The target is a bacterial FeoA family protein, one of a group of small proteins associated with ferrous iron uptake. The site is a patch of strands, flanked by helices and loops, where hydrophobic side chains lie beside charged ones.

Target sequence: MQPLHTIEEGASCQVQRIDGDTRFISRITSVGITPGCTIKVLRNKPFAPILVYSRDTVLAINKNEANRLLVKGDG

The binder is a nanobody, starting from this sequence: EVQLVESGGGVVQPGGSLRLSCAASGFTVSDYDMYWYRQAAGIERELIAYIFDDGSIFYVDSVKGRFTISRDNSENTMYLQMNSLRAEDTGLYYCARVGPDPEDTVGPVSDYAHWGQGTLVTVSS

Predicted structure:
């Protein structure tokens, strides 16, 4: 189990846990990121938000928030 | 001011082709992430293709091998070449430019993107 920002571009991962307060968890789940969902990392560059593909859309996730999304890589 | 104008939509038979254009003003197309969405009646908008400012490209599985996104800096225009069109490709096609990401947040890039008015594509026999 590892933070989302450690997943390399092009890889898929499955969300395992969301660490944070109720406000943060509510925001993350409102955009469709929940435990058990699969996301694909599209872009992961230094000093920039992580771009992921989930549920027919591209989501931008700032690195500070990506540290709180714990995932399991598919590989 | 930022403006995007889509064109090139129309009525085609299944198996046909269309080339959509997204003419941009107020910015340079190669400096920003840009993408195409489509919306069929009664359905949420669906991402089709996304081109990053560094030139890398992502296609959704439903259009891979059939659609090609590109841009032409000399005309400041993004294109979507659509081949082997199917009835399920019918919808209103929008181009968009991604704006700056909000600080310390998470959300769909569409929440801070600029959008065109759309161009209608109808695939019908």

All structures and binding outcomes here come from computer prediction, and none is measured. Numbering is sequential along each chain. Swaps are always in the binder, and each design is made from, and compared with, the best design so far.

What happens with p.Phe52Leu, p.Asp101Trp and p.Gly107Val together? In CDR2, Phe52 rests against target Leu42, Arg43 and Leu51. In CDR3, Asp101 touches target Pro49, and Gly107 hydrogen-bonds, backbone to backbone, with target Ala60.

Result: The design comes out behind in the prediction, so the start stays. No reliable bound arrangement emerges, leaving no contacts to show which swap is responsible.

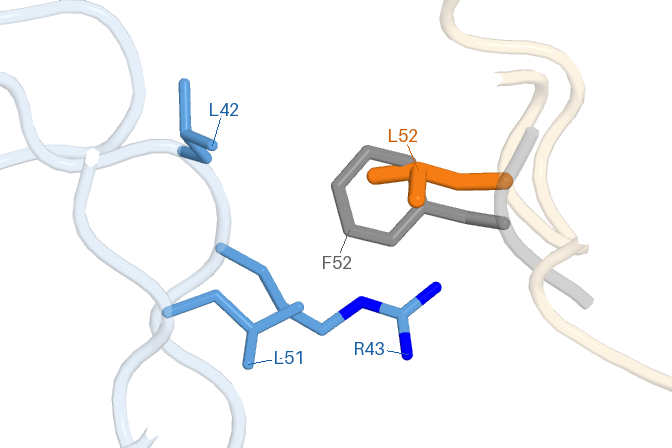
The p.Phe52Leu swap beside target Leu42, Arg43 and Leu51, with the old side chain gray, the new one orange and the target blue. These views use one predicted model apiece and draw its polar contacts as dashes; the text counts only contacts that most of the models share.

What does p.Asp101Leu do alone, where the binder's aspartate lies against target Pro49?

Result: A large predicted gain makes this the best design so far. Leu101 still meets Pro49, and a hydrocarbon probably suits that nonpolar ring better than a charge that must shed water. Among other shifts, binder Asp54 replaces Asp33 in a salt bridge to target Arg43, and binder Thr105 leaves target Arg27 to settle against Ala60.

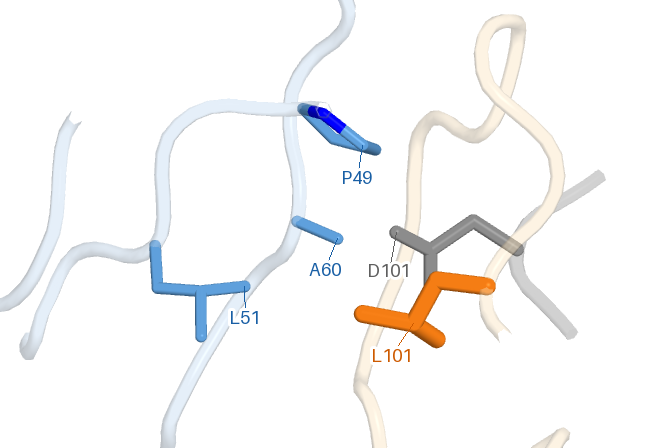
The p.Asp101Leu swap with target Pro49, Leu51 and Ala60.

How does p.Thr105Asn fare? This CDR3 threonine leans on target Ala60 and shares a backbone hydrogen bond with Asn62.

Result: The swap is expected to hurt and is dropped. Asn105 only grazes target Arg27, Ala60 and Asn62. Threonine's branched, partly nonpolar side chain may help seat this stretch of the loop.

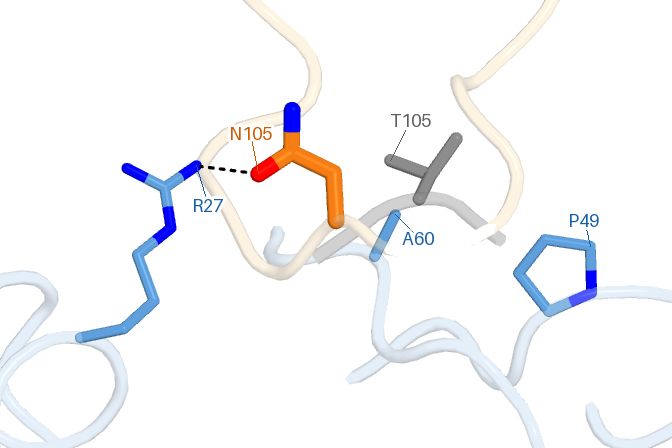
The p.Thr105Asn swap near target Arg27, Pro49 and Ala60.

What about p.Pro102Trp, p.Thr105Asp and p.Gly107Leu, all in CDR3? Pro102 skims target Pro49, Thr105 contacts target Ala60 and Asn62, and Gly107 bonds to the Ala60 backbone.

Result: The set is computed to be strongly unfavorable. Trp102 finds no lasting partner, while Leu107 keeps the backbone bond. Asp105 forms a salt bridge with target Arg27 but loses the Ala60 packing and sits near target Glu65. Repulsion there may contribute, though the swaps are not separated.

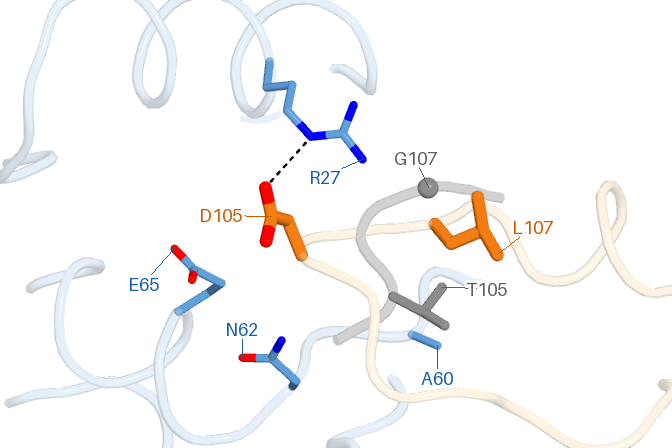
The p.Thr105Asp and p.Gly107Leu swaps with target Arg27, Ala60, Asn62 and Glu65, the old binder overlaid on the new pose.

What follows from p.Phe58Pro, p.Gly107Glu and p.Pro108Thr? Phe58 in CDR2 covers target Lys40, Leu42 and Tyr53. In CDR3, Gly107 pairs with target Ala60 and Pro108 rests on target Leu59.

Result: This is predicted to be severely damaging, and the binder cannot be placed with confidence. Losing the aromatic ring or disturbing the CDR3 backbone could each be responsible.

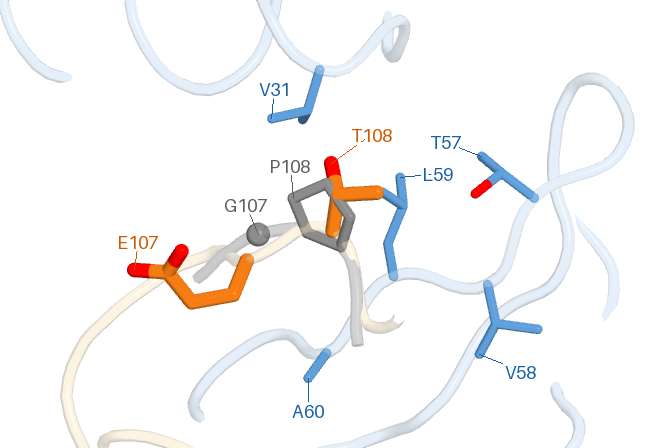
The p.Gly107Glu and p.Pro108Thr swaps near target Val58, Leu59 and Ala60.

What if the side chains shrink through p.Asp33Gly, p.Tyr50Thr and p.Val106Ala? Asp33 in CDR1 brushes target Leu51, Tyr50 in CDR2 lies on target Val58, and Val106 in CDR3 meets target Arg27 and Glu65.

Result: The design comes out ahead in the prediction, and all three swaps carry forward. Gly33 and Thr50 make no stable contact, and Ala106 very little. Elsewhere, binder Tyr35 now reaches target Val58, binder Phe52 reaches target Leu51, and binder Asp54 pairs with target Lys45. The trimming may let these residues settle closer.

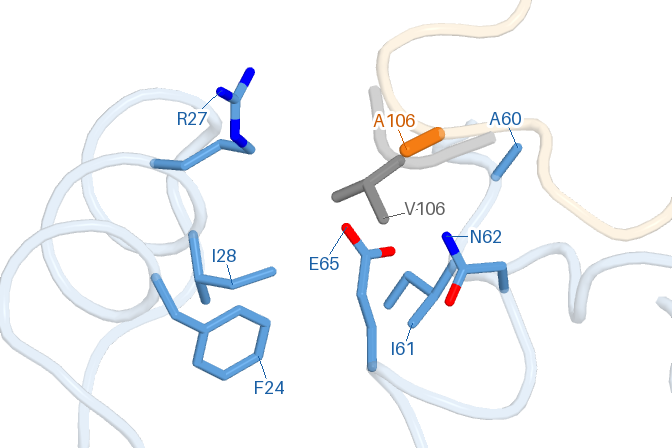
The p.Val106Ala swap amid target Arg27, Ala60, Asn62 and Glu65.

How do p.Ala106Phe, p.Pro108Ser and p.Ala113Ser combine in CDR3? Ala106 lightly touches target Ala60, Asn62 and Glu65, Pro108 sits on target Leu59, and Ala113 has no regular partner.

Result: The outcome is a large predicted loss. Phe106 nestles among target Arg27, Ile28, Val31, Ile61 and Glu65, but Ser108 hardly reaches Leu59. Giving up that contact, or proline's rigidity, may outweigh the new packing.

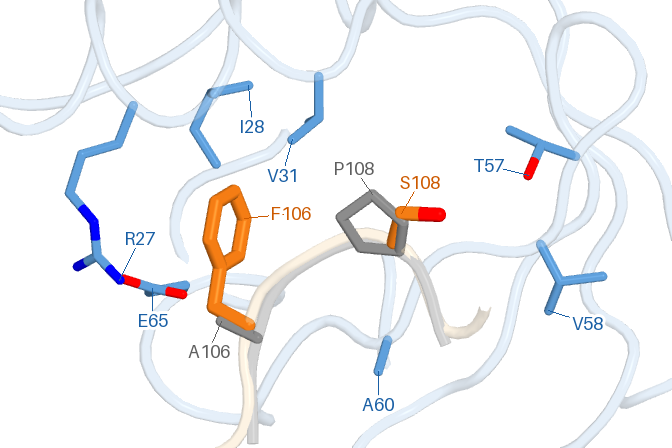
The p.Ala106Phe and p.Pro108Ser swaps with target Arg27, Ile28, Val31, Val58 and Glu65.

What does p.Val109Tyr do? This CDR3 valine meets target Val58 through both its side chain and a backbone hydrogen bond.

Result: It is expected to hurt badly. Tyr109 keeps both interactions and adds target Leu51, but binder Tyr35 and Leu47 lose their hold on Val58. The large ring probably crowds them out.

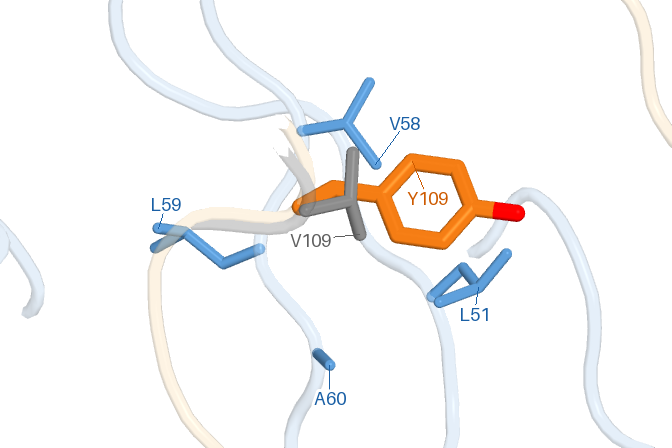
The p.Val109Tyr swap beside target Leu51, Val58, Leu59 and Ala60.

Where do p.Ser56Arg, p.Phe58Tyr and p.Glu103Asn lead? Ser56 in CDR2 grazes target Arg43, Phe58 covers target Lys40, Leu42 and Tyr53, and Glu103 in CDR3 lies along target Phe47 and Ala48.

Result: The combination is computed to be unfavorable. Arg56 gains a salt bridge to target Glu9 and a hydrogen bond to the Leu42 backbone, and Tyr58 keeps the ring's partners. The shorter Asn103 loosens from Phe47 and Ala48, which may cost more than the new polar contacts return.

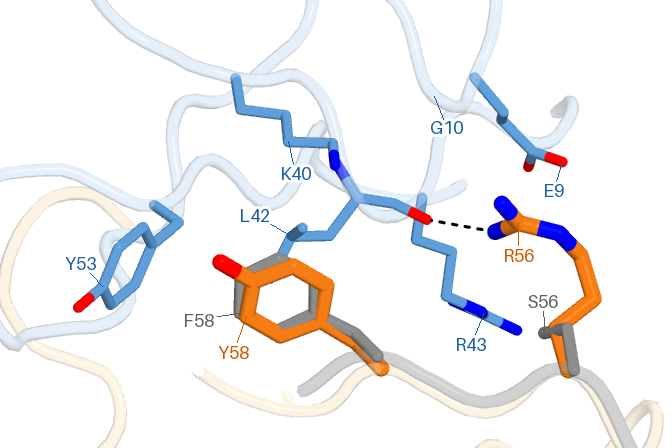
The p.Phe58Tyr and p.Ser56Arg swaps with target Glu9, Lys40, Leu42, Arg43 and Tyr53.

What comes of p.Leu101Ala, p.Pro108Gly and p.Val109Ile? The outgoing CDR3 residues contact target Pro49, Leu59 and Val58, respectively.

Result: The design falls far behind in the prediction, with no dependable placement on the target. Less nonpolar surface and a floppier loop are plausible causes, but there are no contacts to check.

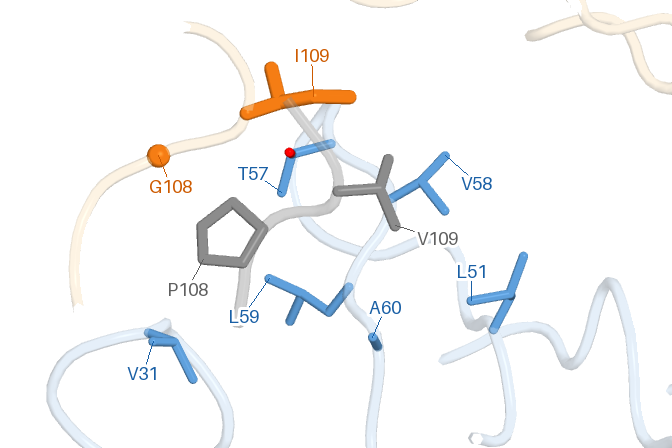
The p.Val109Ile and p.Pro108Gly swaps near target Leu51, Val58 and Leu59, the variant overlaid on the earlier design's pose.

How about p.Thr50Val, p.Ala106Phe and p.Pro108Lys? Thr50 has no consistent contact, Ala106 skims target Ala60, Asn62 and Glu65, and Pro108 rests on target Leu59.

Result: This is predicted to be advantageous and becomes the best design so far. Val50 still lacks a partner. Phe106 again fits among target Arg27, Ile28, Val31, Ile61 and Glu65, while Lys108, unlike serine, preserves the Leu59 contact, probably through its long hydrocarbon stem. That may let the ring's packing pay off, although no swap can be credited alone.

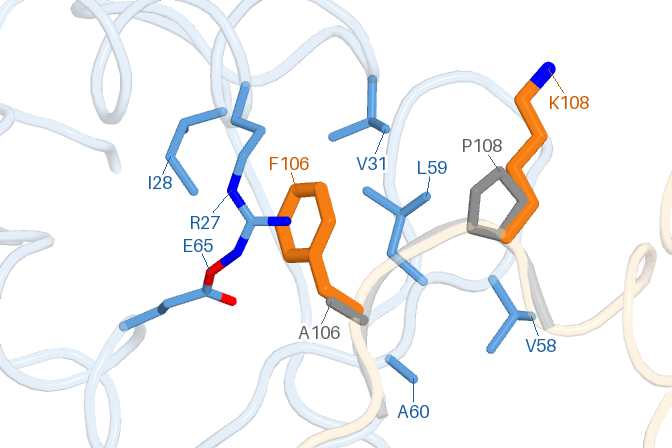
The p.Ala106Phe and p.Pro108Lys swaps with target Arg27, Ile28, Val31, Leu59 and Glu65.

What is the effect of p.Tyr35Phe, p.Phe52Val and p.Asp53Tyr? Tyr35 in CDR1 touches target Val58. In CDR2, Phe52 spans target Leu42, Arg43 and Leu51, and Asp53 forms a salt bridge with Arg43.

Result: A large predicted loss follows. Phe35 stays on Val58, but Val52 only brushes Leu42. Tyr53 lies against target Arg43 and Lys45 without offering a charge, and binder Asp54 also loses its bridge to Arg43. Weaker packing and lost charge pairing probably both matter.

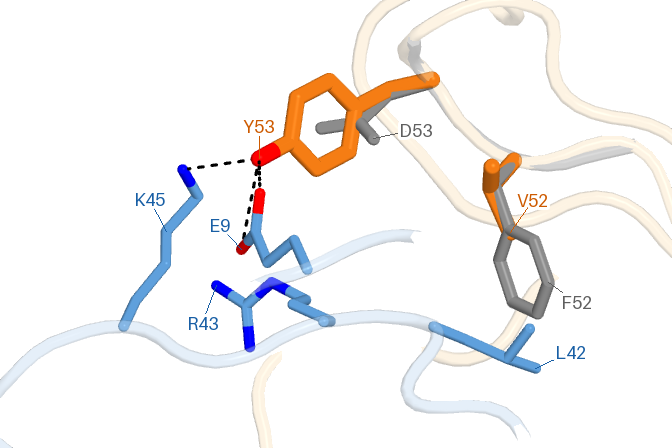
The p.Phe52Val and p.Asp53Tyr swaps with target Leu42, Arg43 and Lys45, the old binder overlaid on the new pose.

What does p.Gly107Ile do by itself, where the glycine bonds to the backbone of target Ala60?

Result: It is computed to be highly unfavorable. The bond survives, but binder Leu101, Glu103 and Asp104 lose their contacts with target Pro49, Phe47 and Asn62, respectively. A branched side chain probably forces the loop out of a shape that glycine allows.

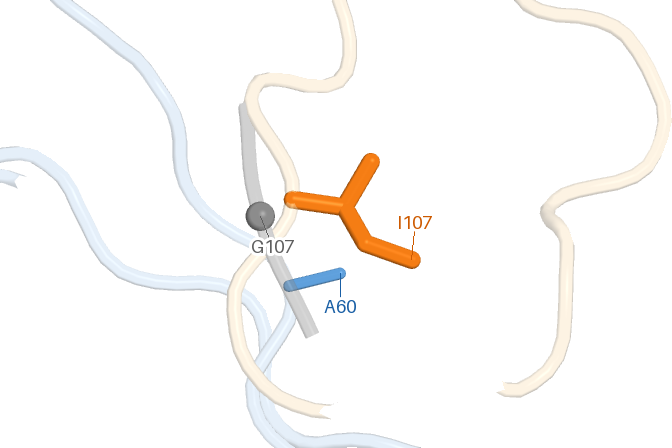
The p.Gly107Ile swap beside target Ala60.

How does a design with p.Tyr35Phe, p.Pro102Leu and p.Glu103Asp compare? Tyr35 sits on target Val58, Pro102 just reaches target Pro49, and Glu103 leans on target Phe47.

Result: It comes out behind in the prediction. Phe35 and Leu102 match the old contacts, but Asp103 only skims Phe47, and binder Thr105 slips off target Ala60. Shorter reach at 103 may again play a part.

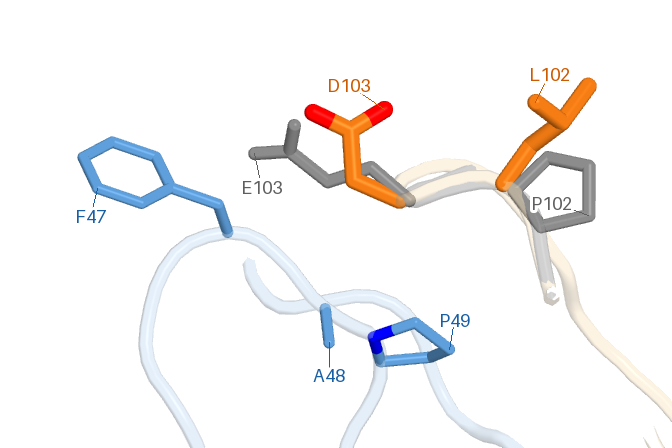
The p.Glu103Asp and p.Pro102Leu swaps near target Phe47, Ala48 and Pro49.

And p.Gly107Arg, which puts a long, charged side chain on the backbone partner of target Ala60?

Result: The swap is predicted to be damaging. The backbone bond holds, but binder Leu101 shifts from target Pro49 to Leu51, and binder Phe106 loses target Val31. As with isoleucine, the cost seems to arise elsewhere along the loop.

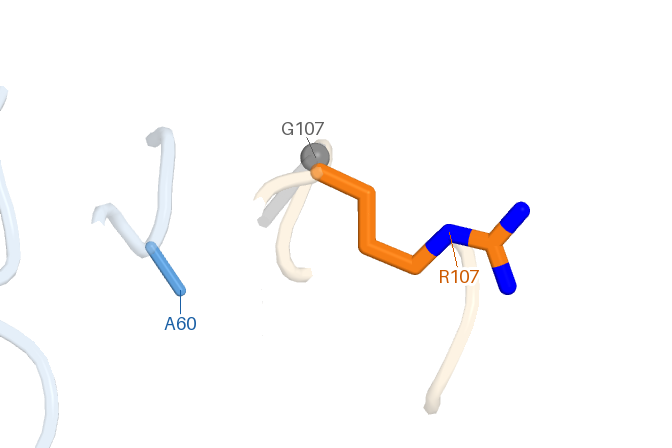
The p.Gly107Arg swap beside target Ala60.

What happens with p.Asp53Glu, p.Phe58Gln and p.Thr105Gln? Asp53 pairs with target Arg43, Phe58 covers target Lys40, Leu42 and Tyr53, and Thr105 touches target Pro49 and Ala60 while bonding to the Asn62 backbone.

Result: Together they are expected to hurt greatly. Glu53 keeps the salt bridge, but Gln58 retains only Leu42, and Gln105 only the backbone bond. New hydrogen bonds from binder Ser56 and Tyr59 apparently cannot make up for the lost nonpolar packing.

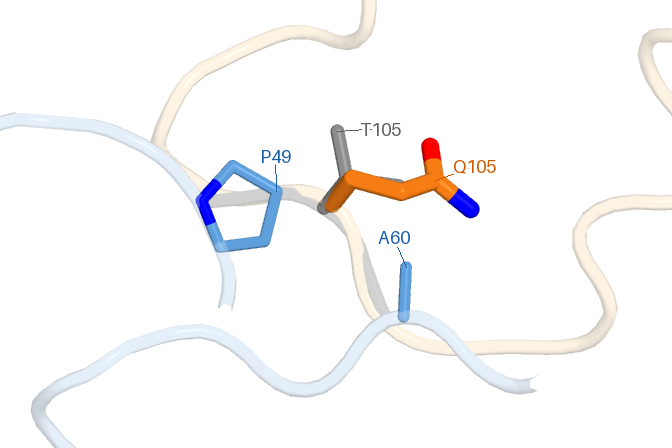
The p.Thr105Gln swap with target Pro49 and Ala60.

The best design overall differs from the start by p.Asp33Gly, p.Tyr50Val, p.Asp101Leu, p.Val106Phe and p.Pro108Lys. It comes out far ahead of the start in the prediction, with a confidently modelled interface.

Its sequence: EVQLVESGGGVVQPGGSLRLSCAASGFTVSDYGMYWYRQAAGIERELIAVIFDDGSIFYVDSVKGRFTISRDNSENTMYLQMNSLRAEDTGLYYCARVGPLPEDTFGKVSDYAHWGQGTLVTVSS

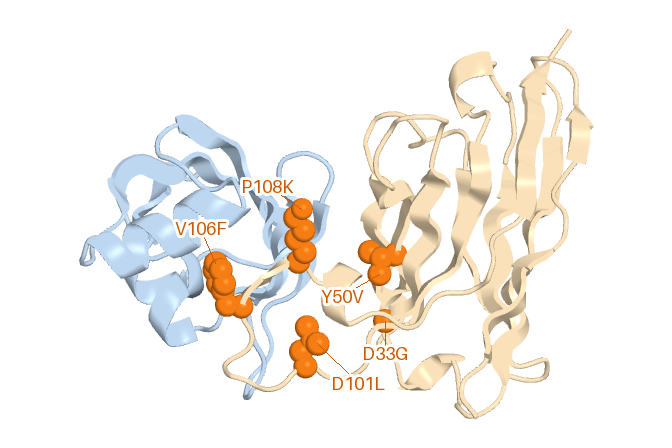
The whole final complex, with the target pale blue, the binder pale orange and side chains that differ from the start as orange spheres.

For this target, the predictions favor a CDR3 whose backbone at 105, 107 and 109 pairs with target Asn62, Ala60 and Val58. Single swaps support threonine at binder position 105, glycine at 107, a compact valine at 109, and leucine at 101 against target Pro49. Combined swaps suggest, less firmly, glutamate at 103 to reach target Phe47, and phenylalanine at 106 against the target's helices, provided binder residue 108 still covers target Leu59.

In CDR2, again judging from combined swaps, the predictions favor aromatic rings at 52 and 58 around target Leu42, and acidic residues at 53 and 54 facing target Arg43 and Lys45. Binder positions 33 and 50 can be small. The predictions disfavor a side chain at 107, bulk at 109, and trading nonpolar packing for polar contacts, even when a new salt bridge appears.